Reshaping a nanobody against a Campylobacter RloB family protein

The target, an RloB family protein from Campylobacter or possibly one domain of it: MNKKTKPNVQIWCEGKTEEDYFNSLFKHLNYNNIKIDVKNLKNNNSYKNILYKIEKAPYVDKLIIVMDLDRAKHDTNELKILEKLIKHIKKSQDKHLFLTLDDF

The starting binder, a 120-residue nanobody: QVQLQESGGGSVQAGGSLRLSCVASGSGLYVLMMDWYRQAPGKQRELVAGISKTGDIEYGDFVKGRFTISRDNAKNTVYLQMDSLKPEDTAVYYCAAYLTGSGRFLRLYWGHGTQVTVSS

Predicted starting complex, target first:
């Protein structure tokens, strides 16, 4: 098996503002040794959809998920789903979760 | 800044008990998960127990009913009651929390650890 390809990092974010922020940030971090792919989740940004996507397969060396915390703070059902997501991620060496209170 | 402070460690004889506490402090805390990990010399850090904000609990397989985790959300404090202690429970016990403070994102924070020593 050949493992000489660049490490692949994917960032999932909820909207265009976050997408533009991360694309600009990583452009200036000189990441030539890493492939970074920023993915705007748009309509598929619920905690439930994220959990489903994560459970199907890991497919990158690192996954960073950026999502809004406000839903969990205002809805106990959303909080329970977020807790399941965190439980899944905290056992992983390759997945990380960023939760935000406000827009970027 | 966010700090996690463990307490309650010490030395006990096999069969004894200890109660660990960990307090998260800082501005604007929203604490989701609070966990206990341990690390013995020459071993990898392992989950002992975790408890979520809504009270969902998990334990490491080695616990086998000997430890009980609990949490006071109002005080951002997690507890670990350790009963029927064995020499193999000797380790540094670390508090870990997934929380957001006055910042904008969830992070994993670690305490400094507290030593638990169980004598034969």
């Amino acid at each position: 098996m050949n493992k000489k390809t660049k490490p692949n990092v994917q960032i999932w974010c909820e909207g265009k503002t976050e997408e533009d922020y991360f694309n600009s940030l990583f452009k200036h971090l000189n990441y030539n040794n890493i492939k970074i792919d920023v993915k705007n989740l748009k309509n598929n940004n619920s905690y439930k959809n994220i959990l489903y996507k994560i459970e199907k397969a890991p497919y990158v060396d690192k996954l960073i998920i950026v999502m809004d915390l406000d839903r969990a703070k205002h809805d106990t059902n959303e909080l329970k789903i977020l807790e399941k997501l965190i439980k899944h991620i905290k056992k992983s060496q390759d997945k990380h979760l960023f939760l935000t209170l406000d827009d970027f | 800044q966010v700090q996690l402070q463990e307490s309650g460690g010490g030395s006990v004889q096999a069969g004894g008990s200890l109660r660990l506490s960990c307090v998260a402090s800082g501005s604007g805390l929203y604490v989701l998960m609070m966990d206990w990990y341990r690390q013995a010399p020459g071993k990898q850090r392992e989950l002992v127990a975790g408890i979520s904000k809504t009270g969902d609990i998990e334990y490491g397989d080695f616990v086998k009913g000997r430890f009980t985790i609990s949490r006071d959300n109002a005080k951002n404090t997690v507890y670990l009651q350790m009963d029927s202690l064995k020499p193999e429970d000797t380790a540094v016990y670390y508090c870990a929390a997934y929380l957001t403070g006055s910042g904008r994102f969830l992070r994993l924070y670690w305490g400094h650890g507290t030593q638990v020593t169980v004598s034969s």

The site includes a helical stretch of the target bearing Leu79, Glu83, Ile86, Lys87 and Lys90, and a strand running from His96 to Leu99. The nanobody's CDR1 and CDR2 loops face the helices, while CDR3 reaches the strand. Residues are numbered sequentially along each chain, without an antibody numbering scheme.

Every structure and outcome here is computed, and none is measured. Each mutant is made from the best design so far, the parent sequence, and compared with it.

1. The mutant with phenylalanine in place of Thr54 (CDR2) and leucine in place of Phe105 (CDR3) is predicted to bind less tightly than the parent sequence. Thr54 hydrogen-bonds to target Glu83, whereas the ring only rests against target Leu79. The binder shifts, and its Ser52 also lets go of Glu83. Leu105 still meets target Phe98, so the lost hydrogen bonds are the likelier cause.

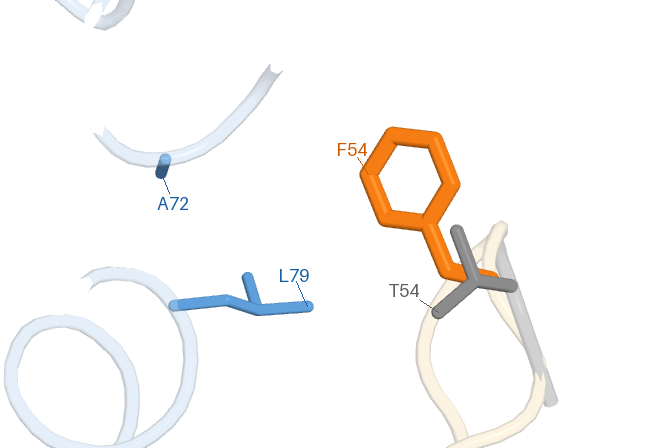
Phenylalanine in place of Thr54 near target Ala72 and Leu79, with the old binder laid onto the new pose, the old side chain gray, the new one orange and target residues blue. In every panel, a dashed line is a polar contact in that particular model; the text counts only contacts that most of the models share.

2. With isoleucine in place of Leu32 and aspartate in place of Met33, both in CDR1, the modelled interaction is essentially undisturbed. Ile32 keeps target Ile86 and adds Leu82. Asp33 trades packing on Ile86 for a salt bridge to target Lys90, which the binder's Glu58 gives up. Gains and losses seem to cancel, and the parent sequence stays.

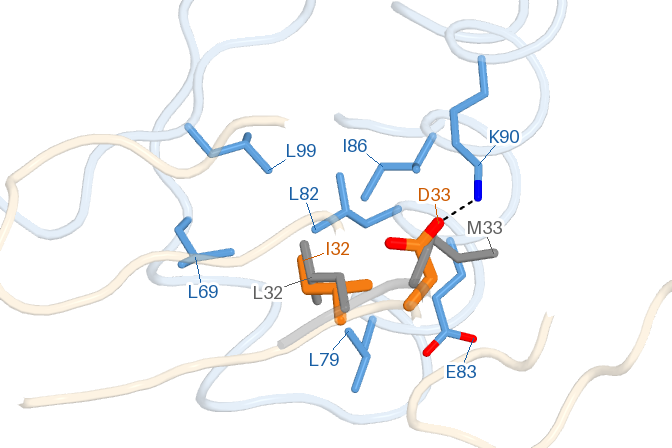
Isoleucine in place of Leu32 and aspartate in place of Met33, with target Leu82, Ile86 and Lys90.

3. With glutamate in place of Gly50 (CDR2) and glycine in place of Arg104 (CDR3), predicted affinity goes up. Glu50 forms a salt bridge to target Lys90 as the binder's Glu58 loses its own. Position 104 exchanges a salt bridge to target Asp102 for a backbone-to-backbone hydrogen bond with target Leu99, and binder Leu106 makes another with target Leu97. Flexible glycine may let CDR3 lie along the strand. Both substitutions are carried forward.

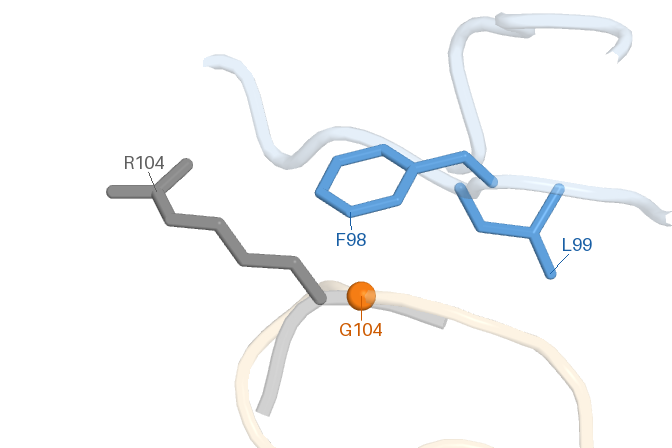
Glycine in place of Arg104 beside target Phe98 and Leu99, with the old binder laid onto the new pose.

4. The mutant with phenylalanine in place of Leu32 and leucine in place of Met33 is expected to bind more tightly than the parent sequence. Leu32 packs only against target Ile86, but the ring also reaches Leu69, Leu79, Leu82 and Leu99, apparently filling a hydrophobic pocket. Leu33 keeps methionine's contacts with target Ile86 and Lys87, though not Glu83. This mutant becomes the parent sequence.

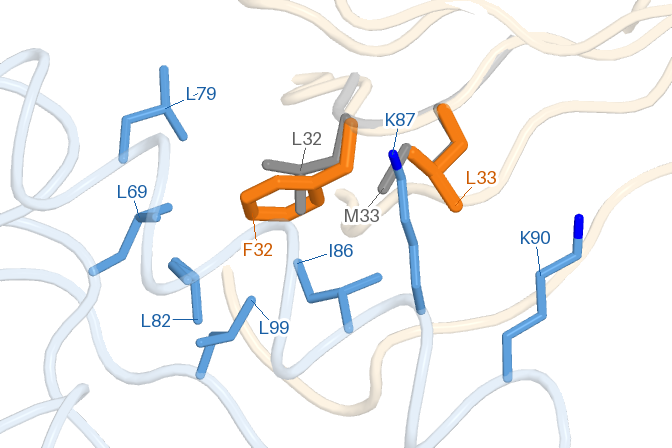
Phenylalanine in place of Leu32 and leucine in place of Met33, among target Leu69, Leu79, Leu82, Ile86, Lys87 and Leu99.

5. Isoleucine in place of Phe32, together with threonine in place of Ser52 (CDR2), undermines the predicted interaction. Thr52 preserves serine's hydrogen bond to target Glu83, but Ile32 retains only target Ile86 from the pocket. The smaller side chain probably leaves that space underfilled. Binder Phe105 also slips off target Ile64 and His96.

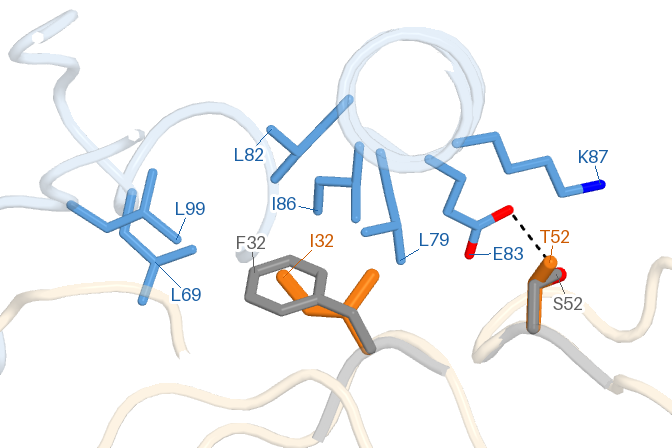
Isoleucine in place of Phe32 and threonine in place of Ser52, with target Leu69, Leu79, Leu82, Glu83, Ile86 and Leu99.

6. With glycine in place of Glu50 and serine in place of Thr54, computed affinity holds steady. Serine keeps a hydroxyl and the hydrogen bonds to target Glu83. Gly50 gives up the salt bridge to target Lys90 at little apparent cost, suggesting that the third mutant owed more to Gly104. The parent sequence is retained.

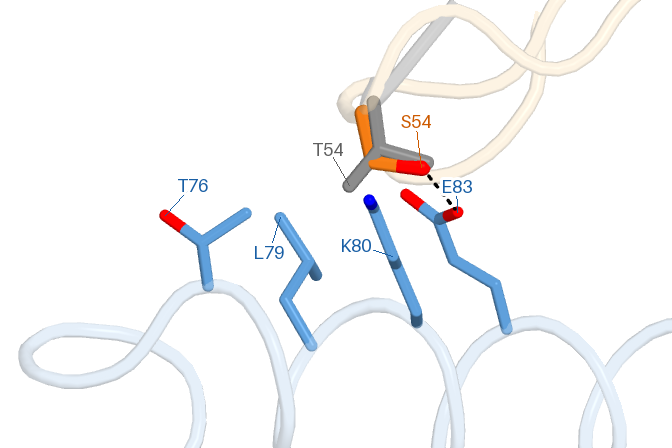
Serine in place of Thr54, beside target Leu79, Lys80 and Glu83.

7. The mutant with isoleucine in place of Phe32 and glycine in place of Leu33 is predicted to bind far less tightly than the parent sequence. Ile32 again holds only target Ile86, and glycine has no side chain to cover Ile86 and Lys87 as leucine did. Stripping bulk from adjacent positions likely hollows out the core of the interface.

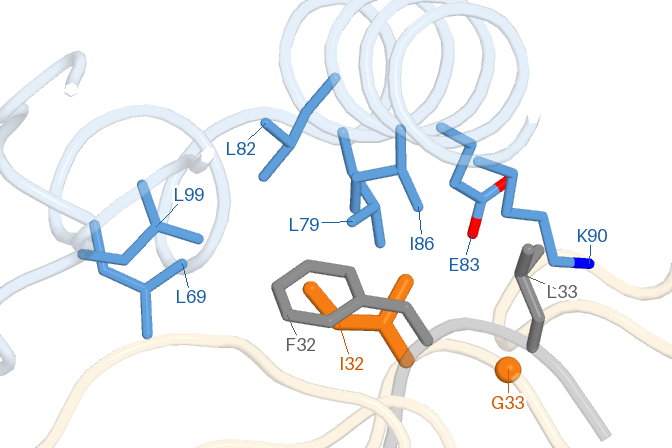
Isoleucine in place of Phe32 and glycine in place of Leu33, facing target Leu69, Leu79, Leu82, Ile86 and Leu99.

8. With threonine in place of Leu33 and aspartate in place of Thr54, the modelled interaction is severely undermined. Thr33 hydrogen-bonds to target Lys90 but abandons Ile86 and Lys87. Asp54 gains a salt bridge to target Lys80, yet puts a negative charge beside Glu83 where a hydroxyl used to bond. Repulsion and lost packing plausibly both contribute, and binder Asp56 loses its salt bridge to target Lys87 too.

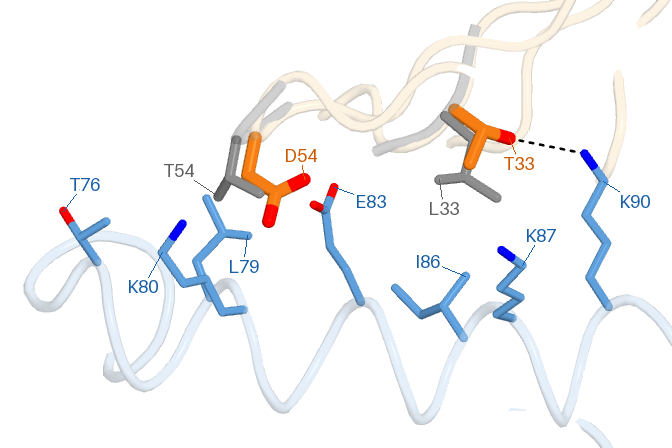
Threonine in place of Leu33 and aspartate in place of Thr54, with target Lys80, Glu83, Ile86, Lys87 and Lys90.

9. With phenylalanine in place of Thr54 and methionine in place of Gly104, predicted affinity drops sharply. Phe54 leans on target Leu79 and Glu83 without threonine's hydrogen bonds. Met104 only grazes the strand, and the backbone bond to target Leu99 disappears. CDR2 and CDR3 each seem to lose an anchor.

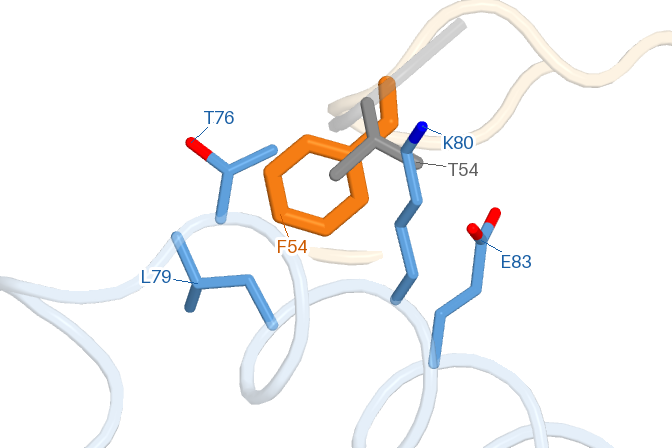
Phenylalanine in place of Thr54, next to target Leu79, Lys80 and Glu83.

10. The mutant with aspartate in place of Tyr30 (CDR1) and tyrosine in place of Phe32 is expected to bind less tightly than the parent sequence. Tyr30 lies against target Leu69 and Lys73, while the short aspartate scarcely reaches Leu69. Tyr32 keeps target Leu79, Ile86 and Leu99 but loses Leu69 and Leu82, perhaps because its hydroxyl fits poorly among leucines.

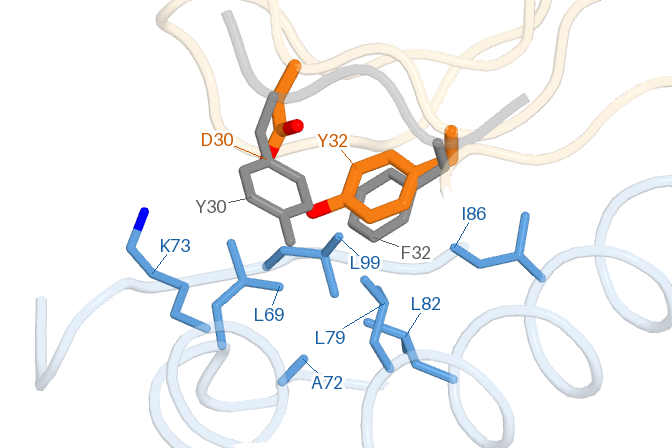
Aspartate in place of Tyr30 and tyrosine in place of Phe32, with target Leu69, Lys73, Leu79, Leu82, Ile86 and Leu99.

11. Aspartate in place of Ser52, along with isoleucine in place of Phe105, weakens the computed interaction. Asp52 pairs with target Lys87 but brings like charge up to Glu83, and the hydrogen bonds from binder positions 52 and 54 to that glutamate vanish. Ile105 keeps target Phe98 while losing Ile64 and His96. Either substitution could be responsible.

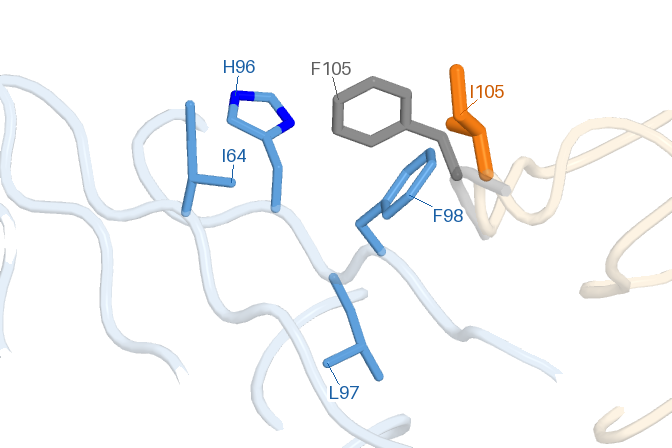
Isoleucine in place of Phe105, near target Ile64, His96 and Phe98.

12. With tryptophan in place of Tyr30 and methionine in place of Phe105, predicted affinity is about unchanged. Tryptophan covers target Leu69 and Lys73 as tyrosine does. Methionine loses target Ile64 but still spans His96 and Phe98, so a long nonpolar side chain seems enough here. Neither substitution is kept.

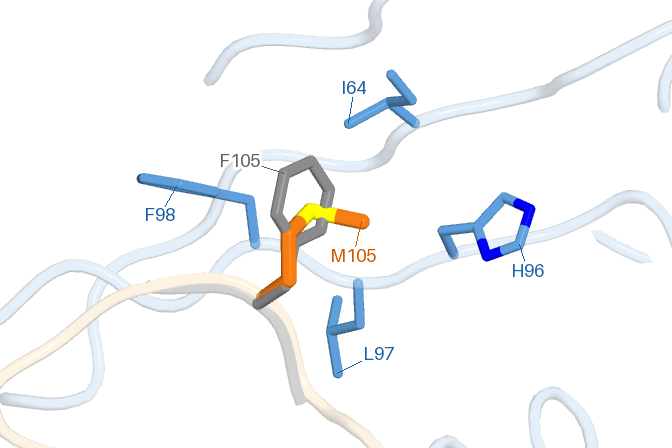
Methionine in place of Phe105, near target Ile64, His96 and Phe98.

13. The mutant with methionine in place of Leu33 and proline in place of Ser102 (CDR3) is modelled as binding less tightly than the parent sequence. Met33 keeps target Ile86 and Lys87 and adds Glu83, while Ser102 had only brushed target Leu101 and proline makes no steady contact. These contacts explain little. Proline may constrain the loop, since binder Phe105 loses target His96.

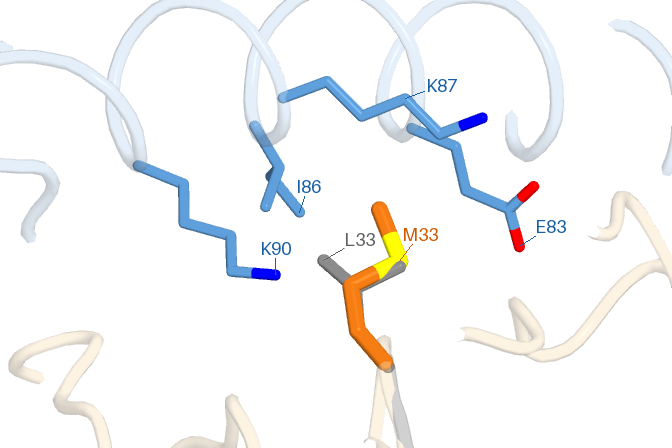
Methionine in place of Leu33, with target Glu83, Ile86 and Lys87.

14. With lysine in place of Phe32 and threonine in place of Tyr98 (CDR3), the predicted interaction is badly undermined. No reliable binding arrangement emerges, so the new contacts are unknown. Presumably a charge is unwelcome in the hydrophobic pocket, and threonine is too short to cover target Ile86 and Lys90 as the tyrosine did.

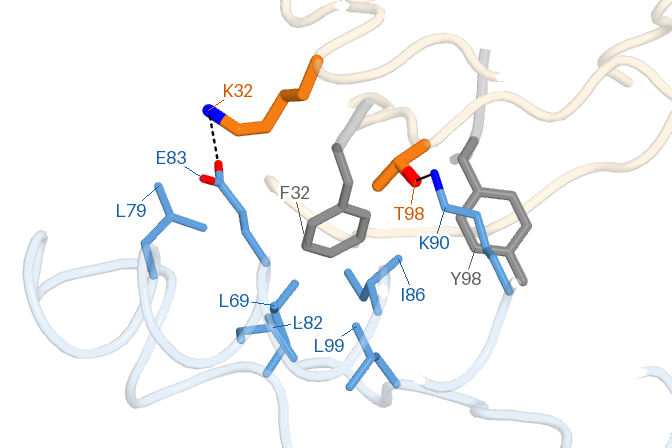
Lysine in place of Phe32 and threonine in place of Tyr98, with target Leu69, Leu79, Leu82, Ile86, Lys90 and Leu99.

15. With tryptophan in place of Tyr30 and phenylalanine in place of Leu106 (CDR3), expected affinity goes down. Trp30 preserves its contacts and was tolerated earlier, which points toward position 106. Phe106 still packs against target Ile86 and Leu97 but loses the backbone bond to Leu97, and binder Phe105 leaves target His96.

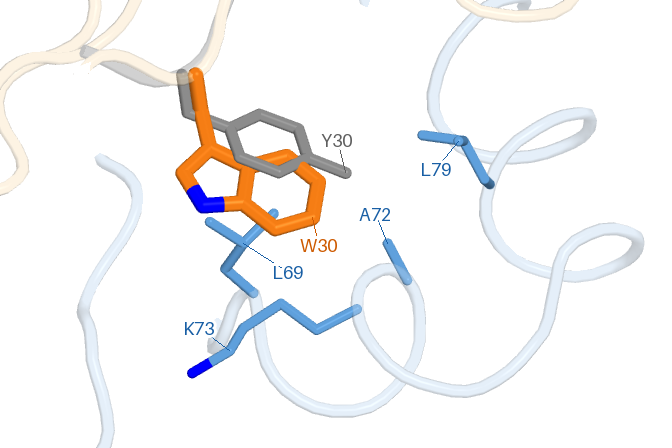
Tryptophan in place of Tyr30, beside target Leu69 and Lys73.

16. The mutant with asparagine in place of Ser52 and phenylalanine in place of Leu106 is predicted to bind less tightly than the parent sequence. Asn52 maintains the hydrogen bond to target Glu83. Phe106 keeps the backbone bond this time but trades target Ile86 for Leu99, and binder Phe32 loses target Leu79. In both mutants carrying it, the bulkier ring may be nudging its neighbours out of position.

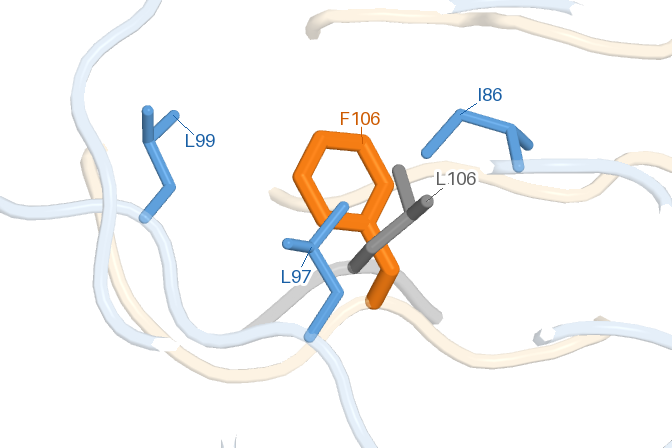
Phenylalanine in place of Leu106, with target Ile86, Leu97 and Leu99.

The best design overall is the fourth mutant, carrying Phe32, Leu33, Glu50 and Gly104. It is predicted to bind far more tightly than the starting nanobody, with moderate confidence in the modelled interface.

Its sequence: QVQLQESGGGSVQAGGSLRLSCVASGSGLYVFLMDWYRQAPGKQRELVAEISKTGDIEYGDFVKGRFTISRDNAKNTVYLQMDSLKPEDTAVYYCAAYLTGSGGFLRLYWGHGTQVTVSS

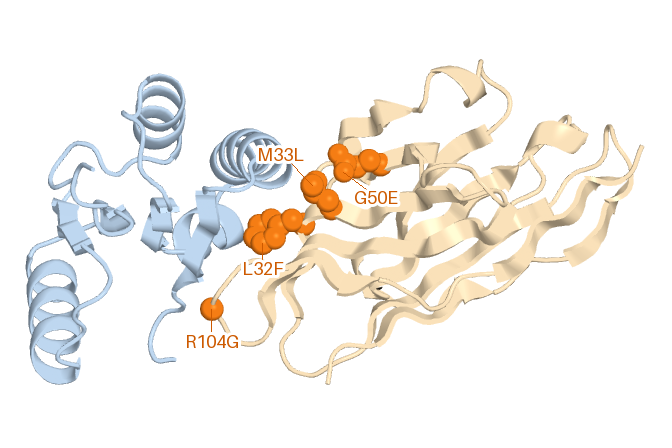
The final complex, with the target pale blue, the binder pale orange and side chains that differ from the start as orange spheres.

What does this target want? Because substitutions came in pairs, individual roles are inferences. The predictions favor phenylalanine at binder position 32, filling the pocket of target Leu69, Leu79, Leu82, Ile86 and Leu99. Around it, they favor leucine at 33 and tyrosine at 98 against target Ile86, and a large aromatic at 30. Small hydroxyl side chains at 52 and 54 suit target Glu83. Along the target's strand, they favor glycine at binder position 104, phenylalanine or methionine at 105 and leucine at 106. Binder Asp35, Glu50 and Asp56 pair with the target's lysines, though Glu50 appears dispensable.

The predictions argue against a smaller or more polar residue at 32, negative charge at 52 or 54, and phenylalanine at 54 or 106. They also caution against CDR3 changes that disturb its backbone pairing with the strand.